The target is a single-stranded DNA-binding protein from Anaerocolumna, possibly a single domain of it, and the binder is an antibody Fv.

Target sequence: MNKAVLMGRLTRNPVVRVSTKGLPFAGFTLAVIRRIENNGEEETDYIKCITFDKQAEFAKKYIKQGSKILVVGRMQNYSYIGNNGQSILGLQIIVEEVEFAESKVR

Starting binder: VH: EVQLVQSGPELKKPGASVKVSCKASGYTFTDYYINWVRQAPGQGLEWMGWIGTYTGRATYADDFKGRFVFSLDTSVSTAYLQISSLKAEDTAVYYCERSIFTDNWGQGTLVTVSS VL: DIQVTQSPSSLSASVGDRVTITCITSTDIKKALNWYQQKPGKVPKLLISGADELQPGVPSRFSGSGSGTDFTLTISSLQPEDVATYYCLQVSGSTSTFGQGTKVEIK

Computed backbone of the complex, before any changes:
Amino acid sequence: MNKAVLMGRLTRNPVVRVSTKGLPFAGFTLAVIRRIENNGEEETDYIKCITFDKQAEFAKKYIKQGSKILVVGRMQNYSYIGNNGQSILGLQIIVEEVEFAESKVR
Amino acid sequence: EVQLVQSGPELKKPGASVKVSCKASGYTFTDYYINWVRQAPGQGLEWMGWIGTYTGRATYADDFKGRFVFSLDTSVSTAYLQISSLKAEDTAVYYCERSIFTDNWGQGTLVTVSS
Amino acid sequence: DIQVTQSPSSLSASVGDRVTITCITSTDIKKALNWYQQKPGKVPKLLISGADELQPGVPSRFSGSGSGTDFTLTISSLQPEDVATYYCLQVSGSTSTFGQGTKVEIK
Repeated sequence: MNKAVLMGRLTRNPVVRVSTKGLPFAGFTLAVIRRIENNGEEETDYIKCITFDKQAEFAKKYIKQGSKILVVGRMQNYSYIGNNGQSILGLQIIVEEVEFAESKVR
Repeated sequence: EVQLVQSGPELKKPGASVKVSCKASGYTFTDYYINWVRQAPGQGLEWMGWIGTYTGRATYADDFKGRFVFSLDTSVSTAYLQISSLKAEDTAVYYCERSIFTDNWGQGTLVTVSS
Repeated sequence: DIQVTQSPSSLSASVGDRVTITCITSTDIKKALNWYQQKPGKVPKLLISGADELQPGVPSRFSGSGSGTDFTLTISSLQPEDVATYYCLQVSGSTSTFGQGTKVEIK
């Protein structure tokens, strides 16, 4: 099983791109807060998320910097070439479910 | 011109299966997801779910988890809806829709389920 | 799935009347709501996206408003060609939900 459930706020507006095969996708980073129980200090995790299809359409049109959202997805490796030619391995979330994370009204 | 052309009407008996096709043209098929929408005679629209045309991943509305299956054949730019164990209540017009950036609907496919 | 309640289920009005149709969602969807028109025997047509953004070619007598959970479609002066059934669709997140529809007739 490979699942992640995250709730956080977008650090910036989503970046909308088209893959080399013409697939539209939207990427964004969530700021996810960890609380420190004893003194109320907070740490922030910055989690990269990638959306496709309906989730990308939703991200492009309706979420922006500061939006609080709930994401369910799977973790995926990604790699890039570092300054000295080394392959560097990172992690990102492939979004499978997304929704606004607001208090219910009614 | 963007077109979604659906397969013709189907008359089926309860317990049978049906496969409705939706052939896309006039755009790059894998760039846009496909919605499926149902409308029973004299009734309102029901959103059934969507399928990502690049990923092949389907999402279903709660009422359509089970006997309803979305699939693709990207080599012929076609989306499919398969309904198994047909019931009389499945009698409806079924639409495919391309939703990203534009309002493009197939013409609808009437599926009639009767004894 | 997010519940959507549309009202009224039907209405009858005279040519030139102001018509309002409402949709209420079970959760806050911001402006992630579309409005559709369906004439008898025709496929649905998108009128408004993003709660208030009129689609190209749609007459200016149509307008949308609302945010959060309460949304309204308004026809400022009903015309004979506006006889149709109207639907809202919530498009927030990963699933969508149509309202039950509002049948509009001329009396």

The site comprises a helical stretch from K54 to Y62, the preceding F52 and D53, and strands around L23 and from V95 to F100. VH and VL are each numbered sequentially, and residues without either label belong to the target. All structures and effects described here come from a structural model and remain unverified by experiment. Each design is compared with the parent sequence, the best found up to that point.

The first design changes VH Y to E at position 33, VH Y to F at position 54 and VL G to M at position 93. It is predicted to engage the target less tightly than the parent sequence. VH Y33 originally lies against D53, K54 and E57, hydrogen bonding to E57, so glutamate may be repelled by the two acids. Methionine adds bulk where the VL G93 backbone bonds to K54. The model cannot place this variant reliably, so these explanations are tentative.

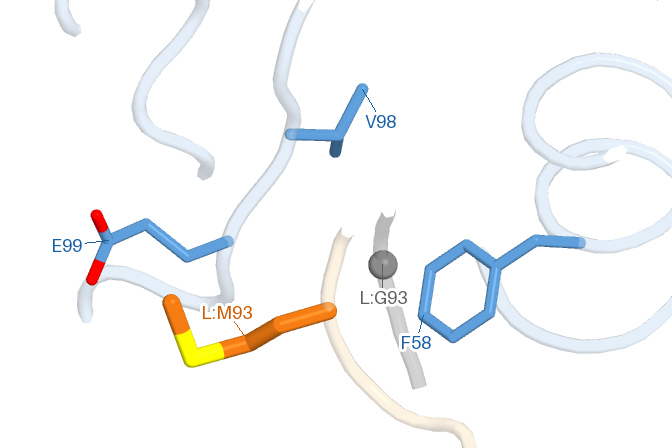
VL G to M at position 93 near F58, V98 and E99, with the old side chain gray, the new one orange and target residues blue. Dashes in these pictures mark polar contacts in a single prediction; the description keeps to bonds found in a majority of the models.

Carrying VH Y to I at position 33, VH S to T at position 99 and VL S to D at position 92, the binder is expected to attach less firmly. Isoleucine cannot make the tyrosine's hydrogen bond to E57, and aspartate puts a charge where VL S92 rests on F100. No dependable binding mode emerges to show which matters.

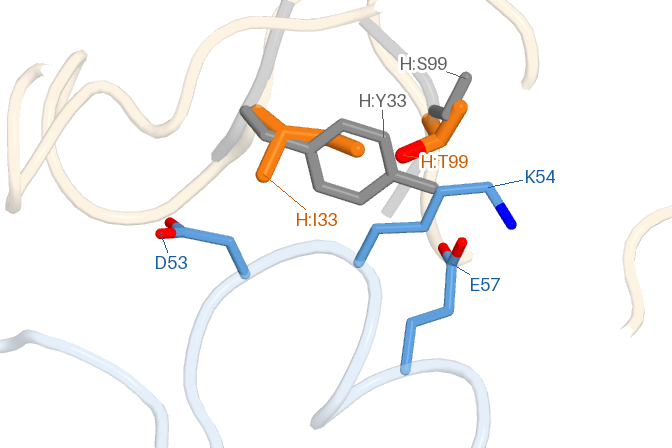
VH Y to I at position 33 and S to T at position 99, overlaid on the parent pose near D53, K54 and E57.

Next come VH I to L at position 100, VL A to Y at position 32 and VL G to S at position 50. The predicted consequence is weakened binding. Small VL A32 already sits against Y62, so tyrosine might crowd it, although the variant's placement is uncertain.

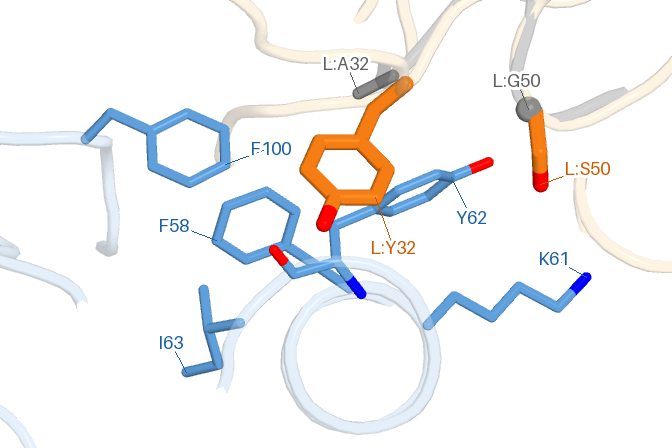
VL A to Y at position 32 and G to S at position 50, overlaid on the parent pose near F58, K61 and Y62.

Together, VH T to A at position 30, VH F to T at position 101 and VL G to Y at position 50 appear roughly inconsequential for predicted binding. VH F101 only grazes E57 and K61, whereas threonine contacts both and hydrogen bonds to E57. VL Y50 settles against Y62. The contacts do not explain why these gains bring no benefit, and the parent sequence stays.

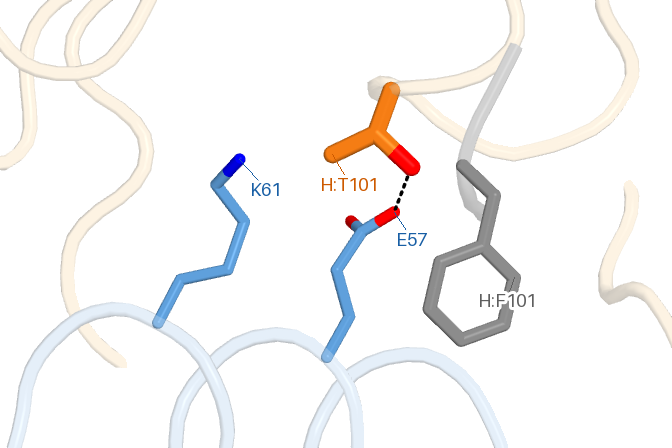
VH F to T at position 101 beside E57 and K61, with the old binder overlaid on the new pose.

The binder bearing VH D to N at position 31, R to E at position 57 and S to L at position 99 is predicted to hold the target less tightly. VH R57 forms a salt bridge with E96, and reversing its charge plausibly turns attraction into repulsion. VH D31 originally rests on P24, but the new contacts cannot be established.

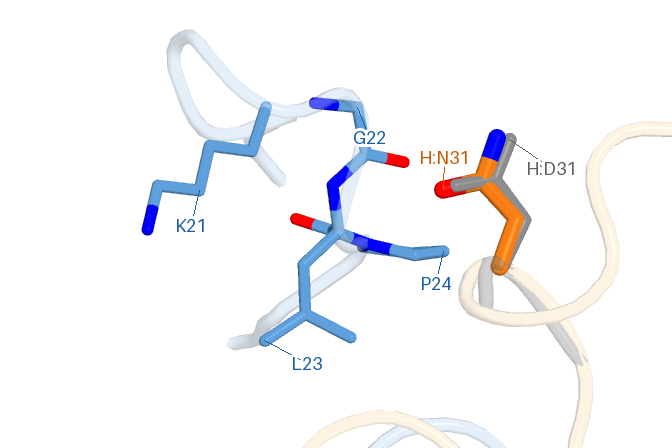
VH D to N at position 31, overlaid on the parent pose near L23 and P24.

With VH T to V at position 30, VH Y to E at position 33 and VL A to M at position 32, the modelled binder attaches less firmly. Again an acid is introduced near D53 and E57, and a larger residue near Y62. Either could interfere, and the model settles on no clear arrangement.

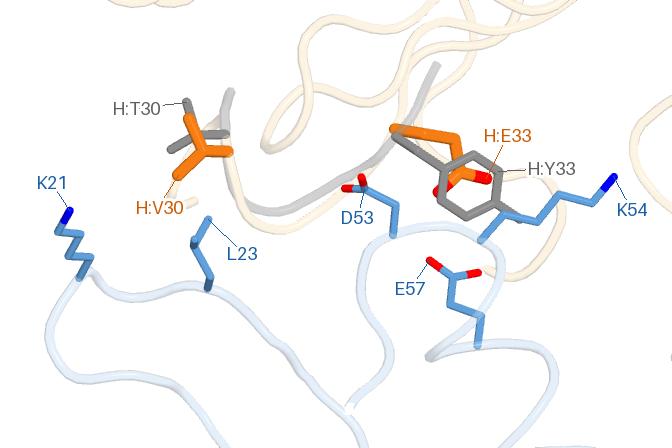
VH Y to E at position 33 and T to V at position 30 near L23, D53, K54 and E57.

The following design combines VH T to V at position 53, VL I to M at position 29 and VL S to N at position 94. The predicted consequence is strengthened binding. VH V53 and VL M29 remain marginal to the interface. VL N94 gives up the serine's bond to Q55 and its backbone pairing with V98, but still hydrogen bonds to the V98 backbone and now lies against E97. Meanwhile VL S92 leaves F100 and replaces VL G93 as a backbone partner of K54. A better-seated CDR-L3 may account for the gain, though no edit is isolated. This becomes the parent sequence.

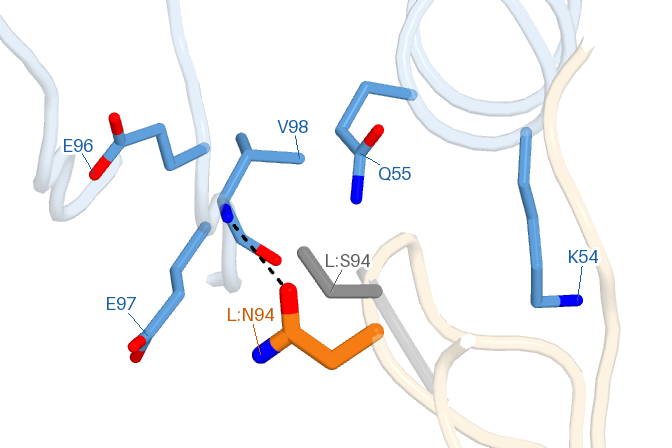
VL S to N at position 94 near Q55, E97 and V98.

Changing VH V to T at position 53, Y to D at position 54 and I to D at position 100 appears detrimental to computed binding. VH D100 gains a salt bridge with K54, but VH D54, while still touching L23, brings negative charge close to D53. That repulsion, with lost contacts at P24 and Y62, may outweigh the new bridge.

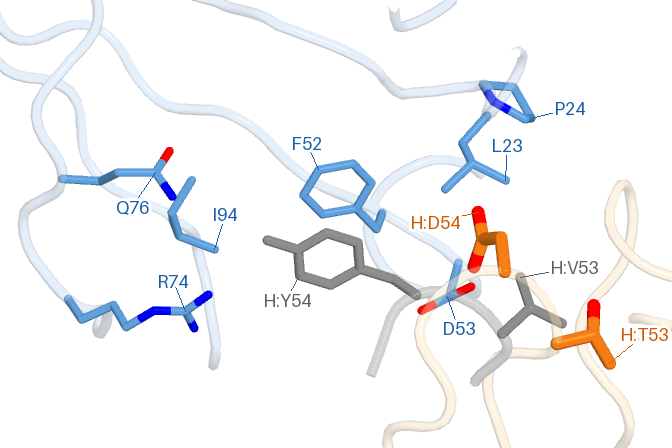
VH Y to D at position 54 and V to T at position 53 near L23, F52 and D53.

The binder bearing VH D to L at position 31, W to N at position 50 and I to K at position 100 is predicted to engage far less tightly. VH W50 spreads across D53, K54 and Q55, a surface asparagine is too small to cover, and lysine adds positive charge near K54. Both are plausible causes, but the model offers no trustworthy complex.

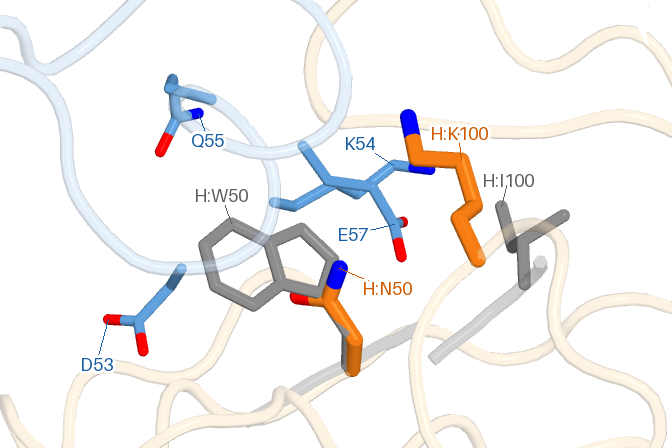
VH W to N at position 50 and I to K at position 100, overlaid on the parent pose near D53, K54, Q55 and E57.

Carrying VL T to S at position 27, V to I at position 91 and N to D at position 94, the binder is expected to attach less firmly. VL position 27 makes no lasting contact with either residue. VL I91 only brushes Y62, where valine fits closely. VL D94 keeps the bond to V98 and adds one to Q55, but its charge sits beside E97, which probably favors the neutral amide.

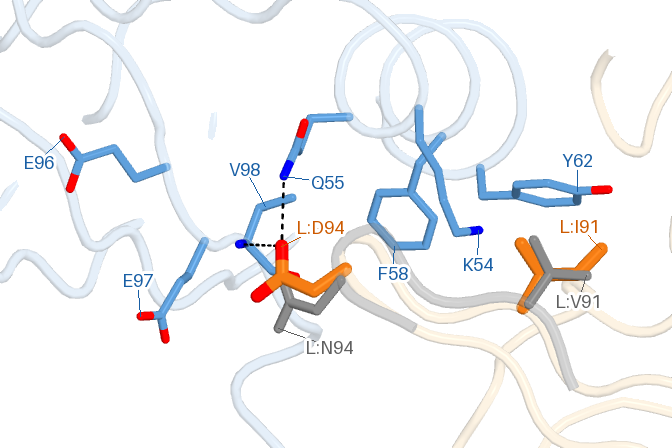
VL N to D at position 94 and V to I at position 91 near Q55, Y62, E97 and V98.

Another design makes VH Y to N at position 54, VH T to N at position 55 and VL G to D at position 93. The predicted consequence is greatly weakened binding. The aromatic ring against L23 is removed, and a charge enters where the VL G93 backbone now bonds to Q55, near hydrophobic F58 and V98. With the variant's position unresolved, the cause remains open.

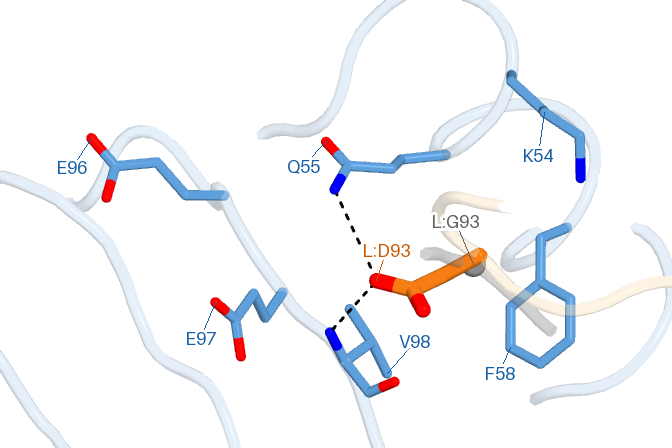
VL G to D at position 93 near Q55, F58 and V98.

The combination of VH Y to S at position 33, VH I to E at position 100 and VL G to A at position 93 appears highly beneficial to predicted binding. VH S33 retains contact with K54 but leaves D53 and E57. VH E100 forms a salt bridge with K54, which isoleucine scarcely reaches. VL A93 keeps the backbone bond to Q55 and nestles against Q55, F58 and V98, suggesting a niche that suits a methyl group better than methionine or aspartate. Removing the bulky tyrosine may also let CDR-H2 approach, since VH T55 now contacts F52 and bonds to D53. The edits share the credit, and this becomes the parent sequence.

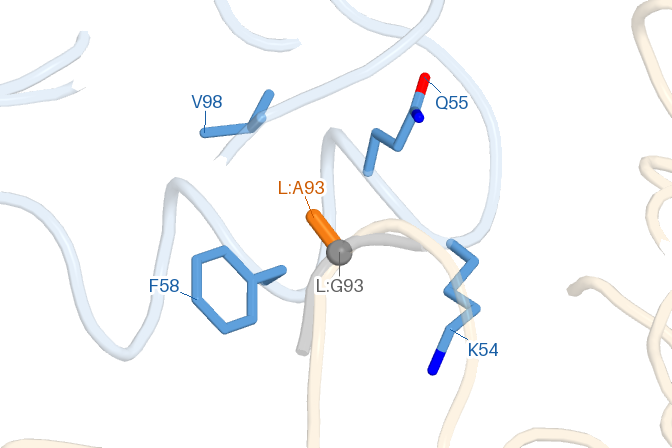
VL G to A at position 93 among K54, Q55, F58 and V98.

The binder bearing VH F to W at position 101, VL D to E at position 28 and VL N to R at position 94 is predicted to engage less tightly. VH F101 by now covers E57, F58, K61 and Y62, and tryptophan keeps these contacts while adding a bond to Y62. VL R94, however, loses the asparagine's bonds to Q55 and V98 and forms no salt bridge with E97. These losses, along with the bond from VL G50 to Y62, may explain the decline.

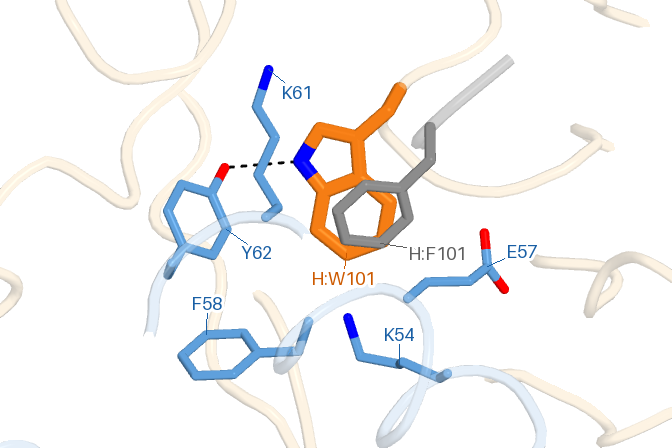
VH F to W at position 101 near E57, F58, K61 and Y62.

With VL D to E at position 28, V to I at position 91 and S to D at position 92, the modelled binder attaches less firmly. VL E28 stays peripheral, and VL D92 preserves the backbone bond to K54. VL I91 again loses close contact with Y62, this time meeting F58. Its extra bulk may shift the loops, as VL G50 and A93 lose their backbone bonds to Y62 and Q55.

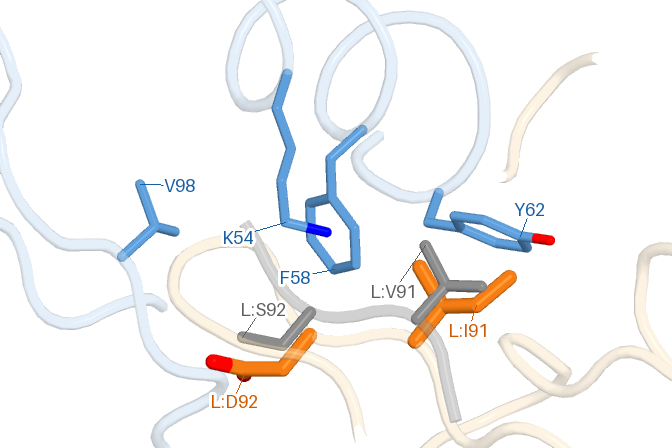
VL V to I at position 91 and S to D at position 92 near K54, F58 and Y62.

A further design makes VH Y to W at position 54, VL S to A at position 49 and VL G to Y at position 50. The predicted consequence is greatly weakened binding. VH W54 keeps L23 and the backbone bond to D53 but loses F52, and VL A49 no longer grazes K61. VL Y50 leans on Y62 in place of the glycine's backbone bond, while VL A93 loses its bond to Q55. The same tyrosine is tolerated in an earlier design, so any cost probably depends on its surroundings.

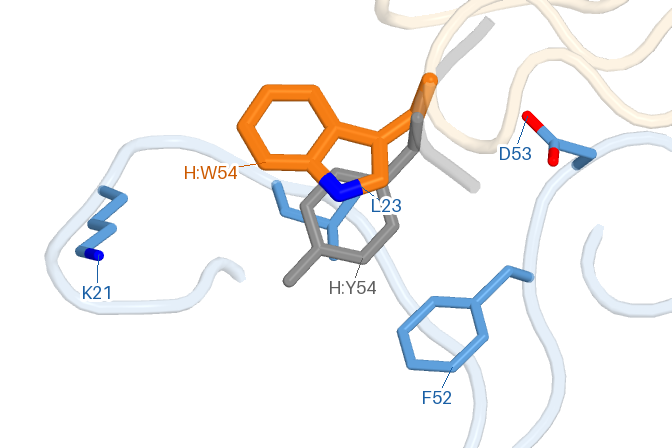
VH Y to W at position 54 near L23, F52 and D53.

The best design overall carries VH S33, V53 and E100 with VL M29, A93 and N94. It is predicted to bind far better than the starting binder, with moderate confidence in its interface.

Final binder: VH: EVQLVQSGPELKKPGASVKVSCKASGYTFTDYSINWVRQAPGQGLEWMGWIGVYTGRATYADDFKGRFVFSLDTSVSTAYLQISSLKAEDTAVYYCERSEFTDNWGQGTLVTVSS VL: DIQVTQSPSSLSASVGDRVTITCITSTDMKKALNWYQQKPGKVPKLLISGADELQPGVPSRFSGSGSGTDFTLTISSLQPEDVATYYCLQVSANTSTFGQGTKVEIK

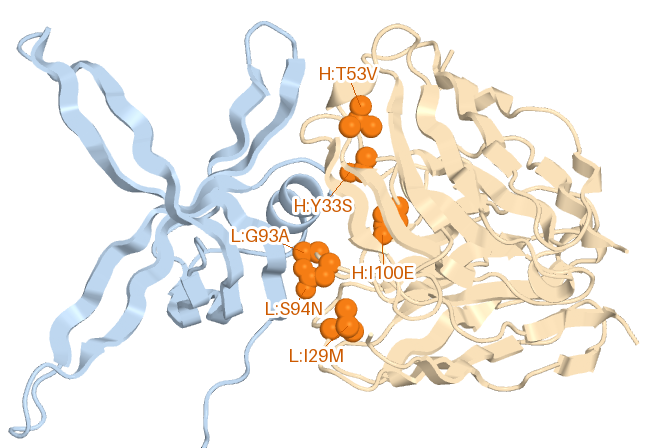
The whole final complex, with the target pale blue, the binder pale orange and side chains that differ from the start as orange spheres.

The predictions favor a binder that surrounds K54, using VH W47 and W50 for packing, glutamate at VH 100 for charge pairing, and VL S92 and S96 for hydrogen bonds. Aromatic VH Y54 covers L23 and F52, VH F101 lies along the helix, and VH R57 bonds to Q55 and the E96 backbone. Small residues are favored at VH 33, at VL 32 beside Y62 and at VL 93, where alanine meets F58 and V98. Valine suits VL 91, and neutral asparagine suits VL 94. Because the edits come in groups, each preference is an inference, but the predictions discourage acids at VH 33, 54 and 57 or VL 93 and 94, positive charge beside K54, shrinking VH W50, and added bulk that disturbs the backbone bonds to Q55 and Y62.